The surface we are going to look at belongs to a Uma2 family endonuclease from a Saprospiraceae bacterium. Here a helix runs beside several strands, presenting greasy side chains with charged and polar ones scattered among them.

The target sequence: MEYPTSKEKDQEVHDPLEAYYSGSYTYEDYLKFDFEEMVELIRGKLFRMSPAPQPSHQVIAGNLHRVIANYFVHKPCQVFMAPTDIILPVENRKREKSNTVVQPDICVICNTWLIEDTGVFGSPDWIIEILSPHTRKKDLQDKYSVYEECGVGEYWIVMPEEKLIECFIYEGGKYQRINAFIPGDVISPNRFPDLQLDVAEMLHVPQFKP

The starting design, a helical minibinder of 72 residues: NDSLDEYYEQIFEEALEAAEKFGDEDMVEAVEAQKEFFEENREDDERLYYAILFHGGFKGWLLEKEREAAEQ

A model of the two together, with the target as the first chain:
Amino acid sequence: MEYPTSKEKDQEVHDPLEAYYSGSYTYEDYLKFDFEEMVELIRGKLFRMSPAPQPSHQVIAGNLHRVIANYFVHKPCQVFMAPTDIILPVENRKREKSNTVVQPDICVICNTWLIEDTGVFGSPDWIIEILSPHTRKKDLQDKYSVYEECGVGEYWIVMPEEKLIECFIYEGGKYQRINAFIPGDVISPNRFPDLQLDVAEMLHVPQFKP
Amino acid sequence: NDSLDEYYEQIFEEALEAAEKFGDEDMVEAVEAQKEFFEENREDDERLYYAILFHGGFKGWLLEKEREAAEQ
């Protein structure tokens, strides 16, 4: 027997998660969630994931993943695409009490001891987020803050509409080295200087209709 | 974030020096406007977004100016 939903009663509220946005949650709470959509936790606050990214977003994710994954095929780091749960030790919290669970578009993890059957428990070496209008604040403020706190080695914000990639490099406890790249540039992540990514090629989205 | 502020402030100063070097008064005004916005709007949710946009725009502008100078 199915119980009525708020949609069946009033129809003015379209977000079934609305009652949850004022709460504060941990990873052990996250494991009990029974939502239809994916969610992220950042510093205990719940964020609703979009049902599906635009095809152009997926083309760019594919461009990046193809080059990055090929580079690491015979190297001791693993490359993941969303959705892969990354549980971060914000405030030095232990696994079950972590208040931050994210699914980056792409990440690279060289400490493979962090990888378990259910997720990655610790800070990736490299995270790439591909910006969209509805994730902009989350990526530039909320995620930036927790990635810096947890010592994620390198953070790339890929901005497709702006034709720009901003790269943040972790040094001395903070994101100290910040670089902008535009079409015409070739980027290397700081830790992997022989991995070269052509910005024009990474941001290229073909016309889908001839 | 004090280190992030210092970084983008350096970018604004570099852009101002370049704009003055190339005699581009429109760019001088653009840099000064963005620097003022950045310094005065520390609580704005879009503050970092606009700083990043300026950073990319400055890089593109500088490459264009350098290309033009080389073709003379």

All the structures were modelled, so every effect on binding is a prediction, not a measurement. Each round was compared with the reference, the best design up to that point. Residues numbered above 100 are the target's; the rest are the binder's.

## Round 1: Position 48

Changing leucine 48 to valine left predicted affinity about the same, and the reference stayed. In the binder's third helix, leucine had rested against target Leu140. The shorter valine only grazed it, while binder Leu4 picked up target Phe168.

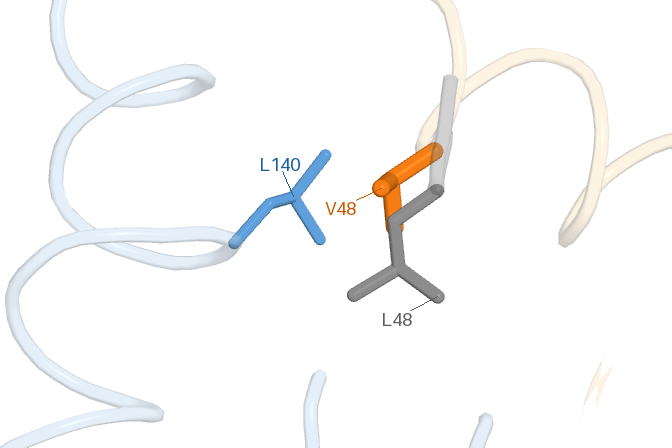
Leucine 48 to valine beside target Leu140, with the old side chain gray, the new one orange and target residues blue. Each close-up shows one of several predicted models, with close polar atoms joined by dashes; only those that persist from model to model count as bonds in the text.

## Round 2: Positions 4 and 56

Leucine 4 to tyrosine, with glycine 56 to tryptophan, was expected to hurt badly. Leu4, in the first helix, had leaned on target Tyr144, and Gly56 lay near Leu164, Ala180 and Ile182. The variant could not be placed reliably, perhaps because one or both rings lacked room.

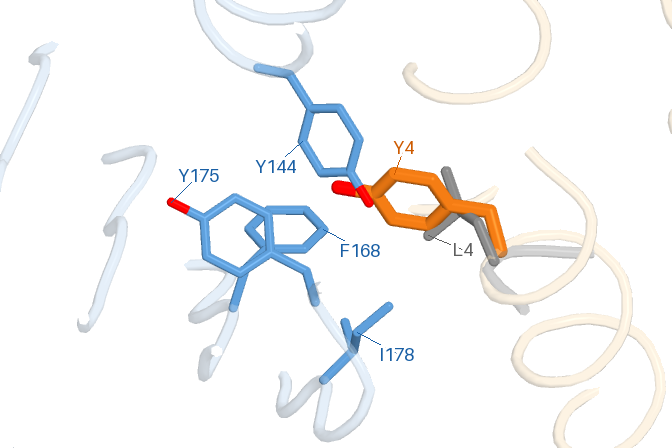
Leucine 4 to tyrosine, overlaid on the reference pose, near target Tyr144 and Phe168.

## Round 3: Position 60

Glycine 60 to tyrosine was predicted to boost binding. Glycine had hardly reached target Ile182; tyrosine lay against it and hydrogen-bonded to the backbone of Lys163. The ring apparently filled open space beside the third helix, and this design became the reference.

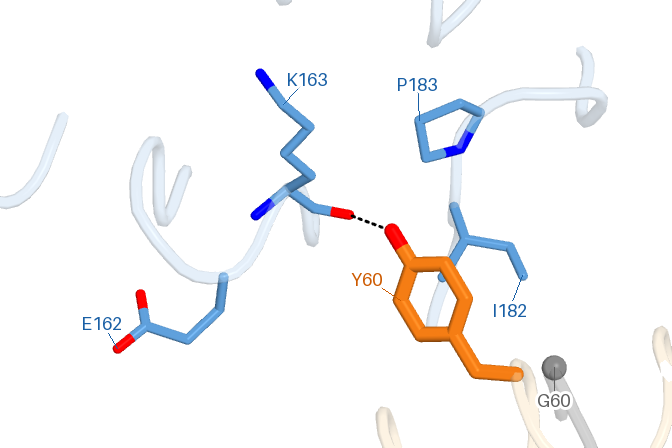
Glycine 60 to tyrosine, with target Lys163 and Ile182.

## Round 4: Positions 4 and 63

With leucine 4 to valine and leucine 63 to glutamate, predicted affinity decreased sharply. Valine kept target Tyr144 but lost Phe168 and Ile178. Glutamate gave up a nonpolar contact with Ile182 and sat near the similarly charged Asp185. Either mutation could have been responsible.

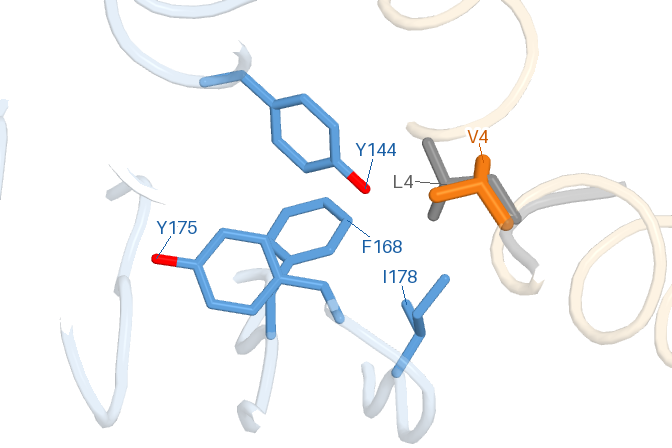
Leucine 4 to valine among target Tyr144, Phe168 and Ile178.

## Round 5: Positions 4 and 46

Leucine 4 to isoleucine and glutamate 46 to tyrosine had a positive predicted effect. Isoleucine kept target Tyr144 and exchanged Phe168 and Ile178 for Gln141. In the binder's loop, a salt bridge to Arg136 gave way to tyrosine packing against Lys137 and Lys138, whose long carbon chains can support a ring. Both mutations entered the reference, their separate contributions unknown.

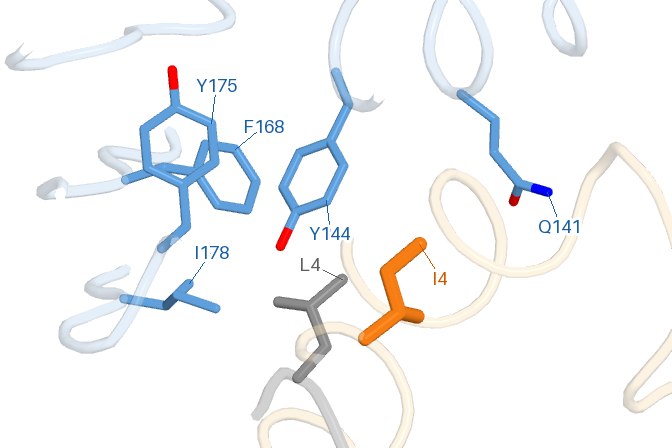
Leucine 4 to isoleucine, with target Gln141 and Tyr144.

## Round 6: Position 53

Leucine 53 to phenylalanine was predicted to diminish binding greatly. Leucine had reached from the third helix to target Glu162. With phenylalanine, no trustworthy arrangement emerged, suggesting that a rigid ring fitted poorly here.

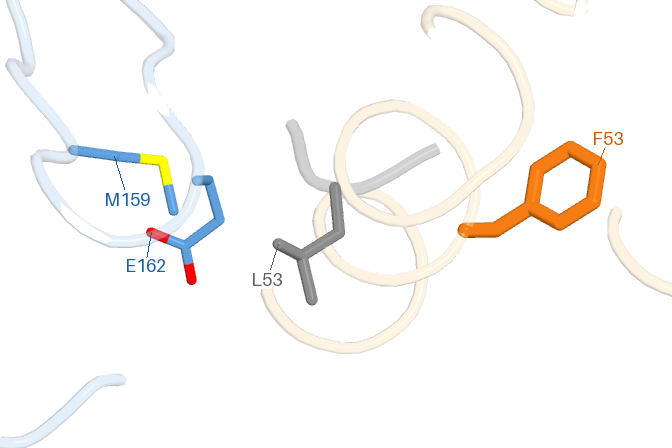
Leucine 53 to phenylalanine, overlaid on the reference pose, beside target Met159 and Glu162.

## Round 7: Positions 6 and 48

For glutamate 6 to aspartate with leucine 48 to alanine, the predicted effect was strongly negative. The shorter acid lost a salt bridge to target Lys174. Leu48 by now nestled among Leu140, Gln141, Tyr144 and Phe168, whereas alanine merely brushed the first two, probably leaving a gap.

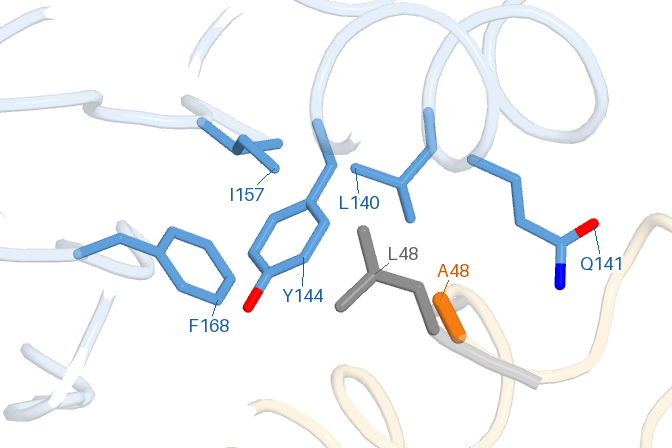
Leucine 48 to alanine among target Leu140, Gln141, Tyr144 and Phe168.

## Round 8: Positions 45 and 48

Aspartate 45 to isoleucine and leucine 48 to glutamine were expected to hurt substantially. Position 45, in the loop, still touched target Lys138. Glutamine hydrogen-bonded to Gln141 but lost Leu140 and Phe168, so polar bonding may have been a poor substitute for greasy packing.

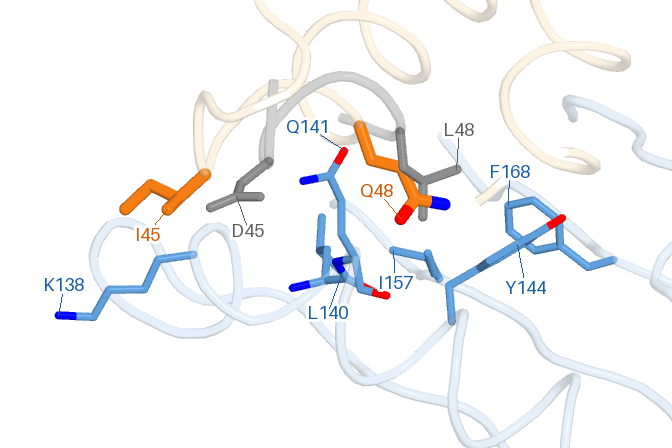
Aspartate 45 to isoleucine and leucine 48 to glutamine, near target Lys138 and Gln141.

## Round 9: Positions 7 and 56

After tyrosine 7 to valine and glycine 56 to asparagine, predicted affinity decreased. In the first helix, valine retained target Ile178 but lost Phe168 and a hydrogen bond to Glu166. Binder Tyr8 took up both, and Asn56 met target Leu164, so the contacts leave the cause unclear.

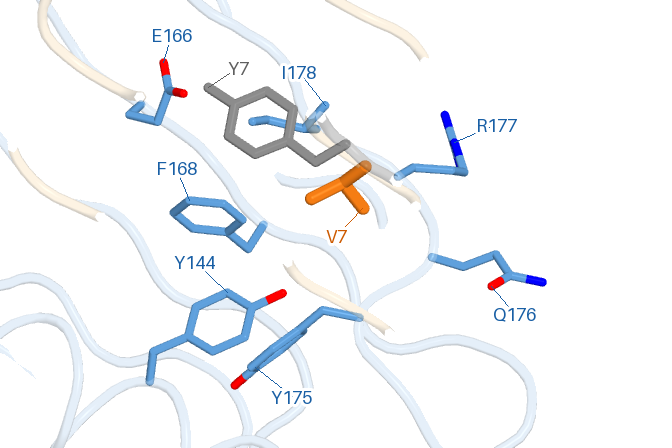
Tyrosine 7 to valine, with target Glu166, Phe168 and Ile178.

## Round 10: Position 30

Alanine 30 to isoleucine was predicted to be neutral and was not kept. Neither side chain, on the second helix, made lasting contact with the target.

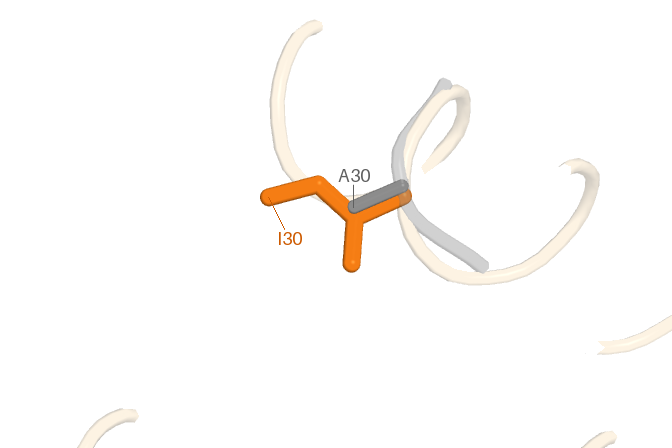
Alanine 30 to isoleucine, with no target residue near enough to show.

## Round 11: Positions 4 and 47

Isoleucine 4 to aspartate, paired with arginine 47 to serine, had a negative predicted effect. Aspartate abandoned the packing against target Gln141 and Tyr144 and brought its charge near Glu148. Position 47 still hydrogen-bonded to Gln141, making aspartate the likelier cause.

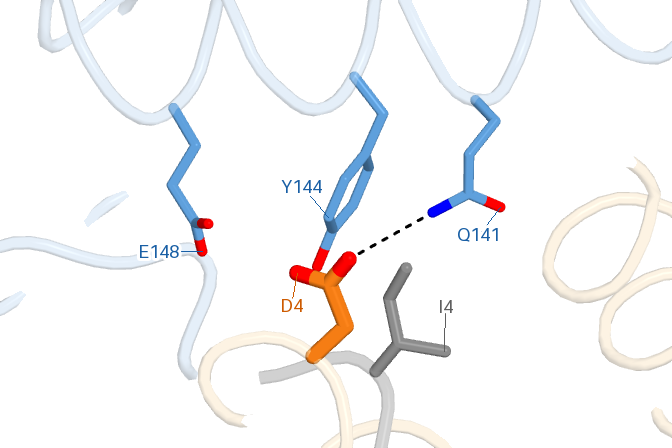
Isoleucine 4 to aspartate beside target Gln141, Tyr144 and Glu148.

## Round 12: Positions 45 and 52

Aspartate 45 to glutamine and isoleucine 52 to arginine were predicted to diminish binding severely. Asp45 had touched target Lys138, and Ile52, in the third helix, had covered Met159, Glu166 and Phe168. The variant found no dependable placement; burying a long, charged arginine may have been too costly.

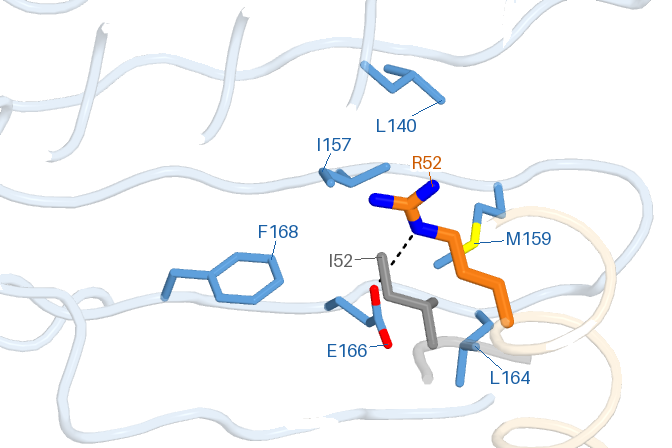
Isoleucine 52 to arginine among target Met159, Glu166 and Phe168.

## Round 13: Position 11

Trimming isoleucine 11 to valine made little predicted difference, so the reference held. Neither residue at this first-helix position consistently engaged the target in this round.

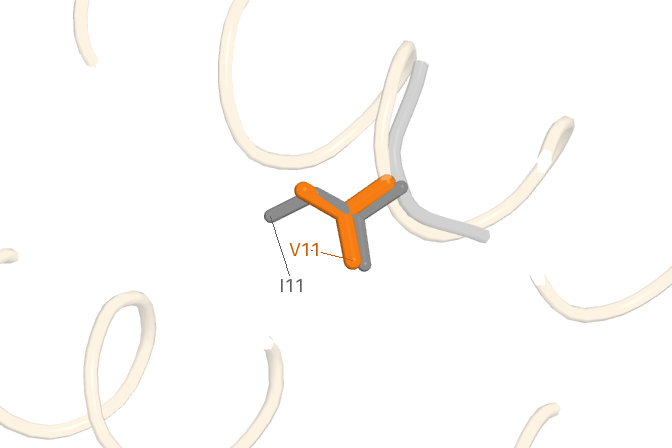
Isoleucine 11 to valine, without any target residue close enough to draw.

## Round 14: Positions 48 and 52

When leucine 48 to arginine accompanied isoleucine 52 to leucine, predicted affinity decreased steeply. Arginine only skimmed target Leu140 and Gln141, as might be expected of a charge facing a largely oily patch. Leu52 kept Met159 and Glu166, but neither position still reached Phe168.

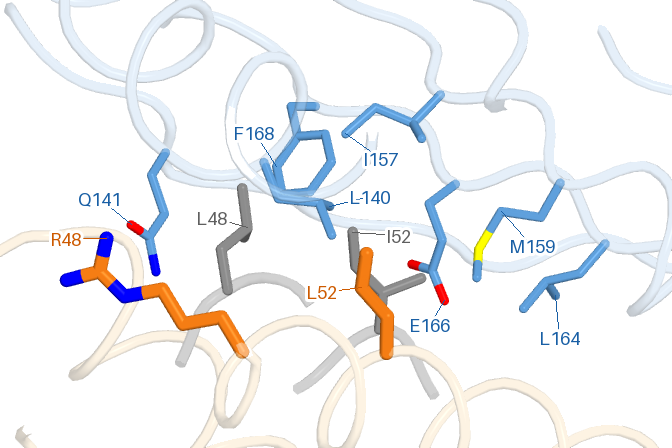
Leucine 48 to arginine and isoleucine 52 to leucine, with target Leu140, Met159 and Phe168.

## Round 15: Positions 48 and 52 again

Leucine 48 to glutamine with isoleucine 52 to valine had a large negative predicted effect. Glutamine traded leucine's packing for a hydrogen bond to the backbone of target Leu140, and the smaller valine lost Phe168. Reduced nonpolar coverage is a plausible explanation.

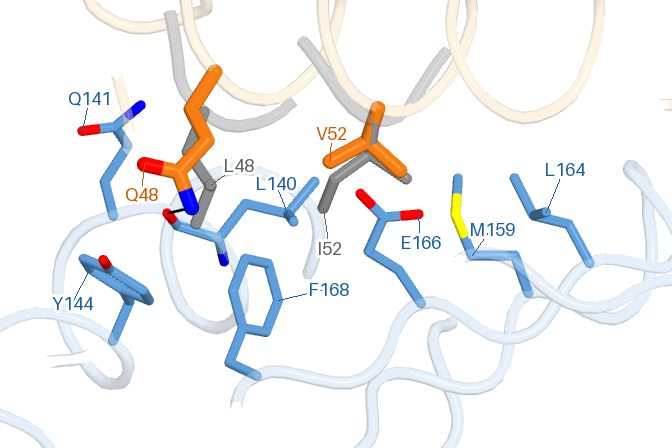
Leucine 48 to glutamine and isoleucine 52 to valine, near target Leu140 and Phe168.

## Round 16: Positions 6 and 7

Glutamate 6 to lysine and tyrosine 7 to leucine were expected to help. The salt bridge to target Lys174 disappeared, and lysine scarcely touched Gln176. Leucine, however, lay against Phe168 and along the strand from Tyr175 to Ile178, while binder Tyr8 took over the hydrogen bond to Glu166. That broader packing may explain the gain, although neither mutation was tested alone. Both joined the reference.

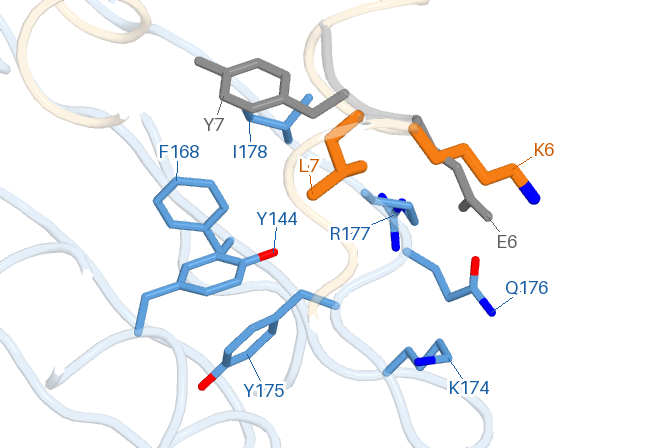
Glutamate 6 to lysine and tyrosine 7 to leucine, with target Phe168 and Lys174 through Ile178.

## Round 17: Positions 4 and 59

Isoleucine 4 to tyrosine plus lysine 59 to leucine was predicted to diminish binding drastically. Ile4 had contacted target Tyr144, and Lys59 had lain across Ala180 and Ile182. As in round 2, a design carrying Tyr4 could not be positioned with confidence, which hints at crowding, though both times another mutation came along.

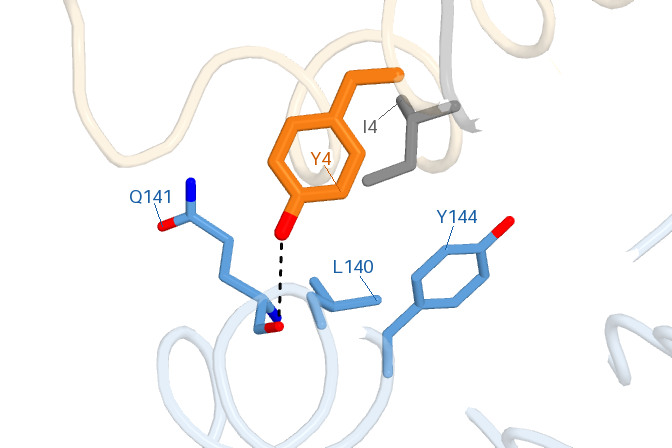
Isoleucine 4 to tyrosine beside target Leu140, Gln141 and Tyr144.

## Round 18: Positions 44 and 48

Together, aspartate 44 to glutamate and leucine 48 to valine decreased predicted affinity. Both positions lost backbone hydrogen bonds to target Gln141, and valine fell short of Leu140 and Tyr144. Valine had been tolerated in round 1, so either the loop mutation was at fault or Leu48 mattered more in this later interface.

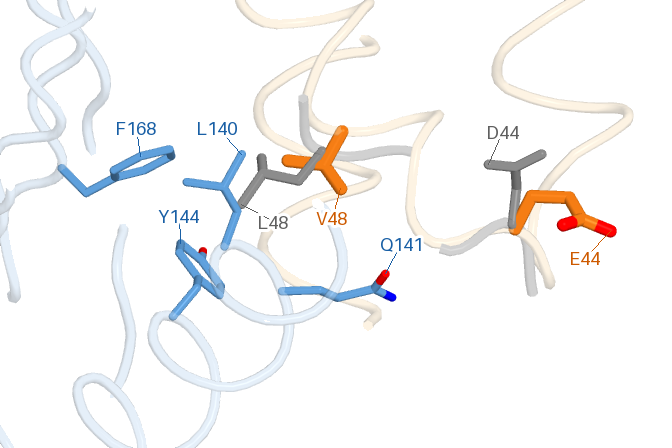
Aspartate 44 to glutamate and leucine 48 to valine, near target Leu140, Gln141 and Tyr144.

## What this target wants

The best design came from round 16 and was predicted to bind far better than the start. It carried leucine 4 to isoleucine, glutamate 6 to lysine, tyrosine 7 to leucine, glutamate 46 to tyrosine and glycine 60 to tyrosine.

Its sequence: NDSIDKLYEQIFEEALEAAEKFGDEDMVEAVEAQKEFFEENREDDYRLYYAILFHGGFKYWLLEKEREAAEQ

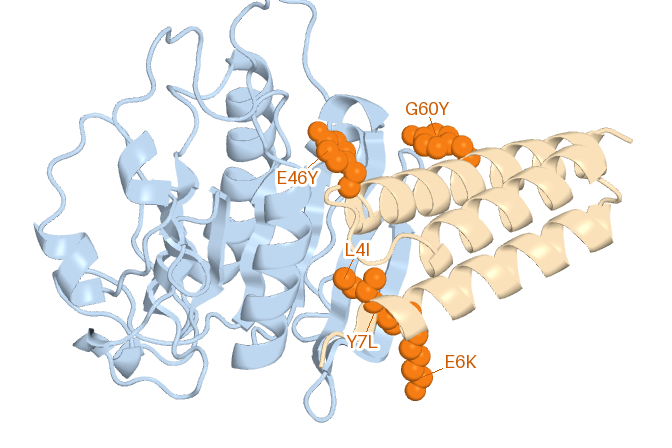
The final complex, with the target pale blue, the binder pale orange and the mutated side chains as orange spheres.

So what do the predictions favor? At the center, they favor medium-sized aliphatic side chains: Leu48 and Ile4 against the target helix around Tyr144, Ile52 and Leu53 over target Met159, and Leu7 along the strand leading to target Ile178.

Around these, they favor rings. Binder Tyr8 and His55 hydrogen-bonded to target Glu166, and Tyr46 and Tyr49 lay against target Lys137. Tyr60, the only mutation predicted to help on its own, combined packing on target Ile182 with hydrogen bonds to the target backbone.

The predictions argue against phenylalanine at binder position 53. Less decisively, because the mutations came in pairs, they also discourage tiny, polar or charged residues at 48, replacing Ile52, enlarging Gly56, tyrosine at 4, and acids at 4 or 63, which face the target's own negative charges.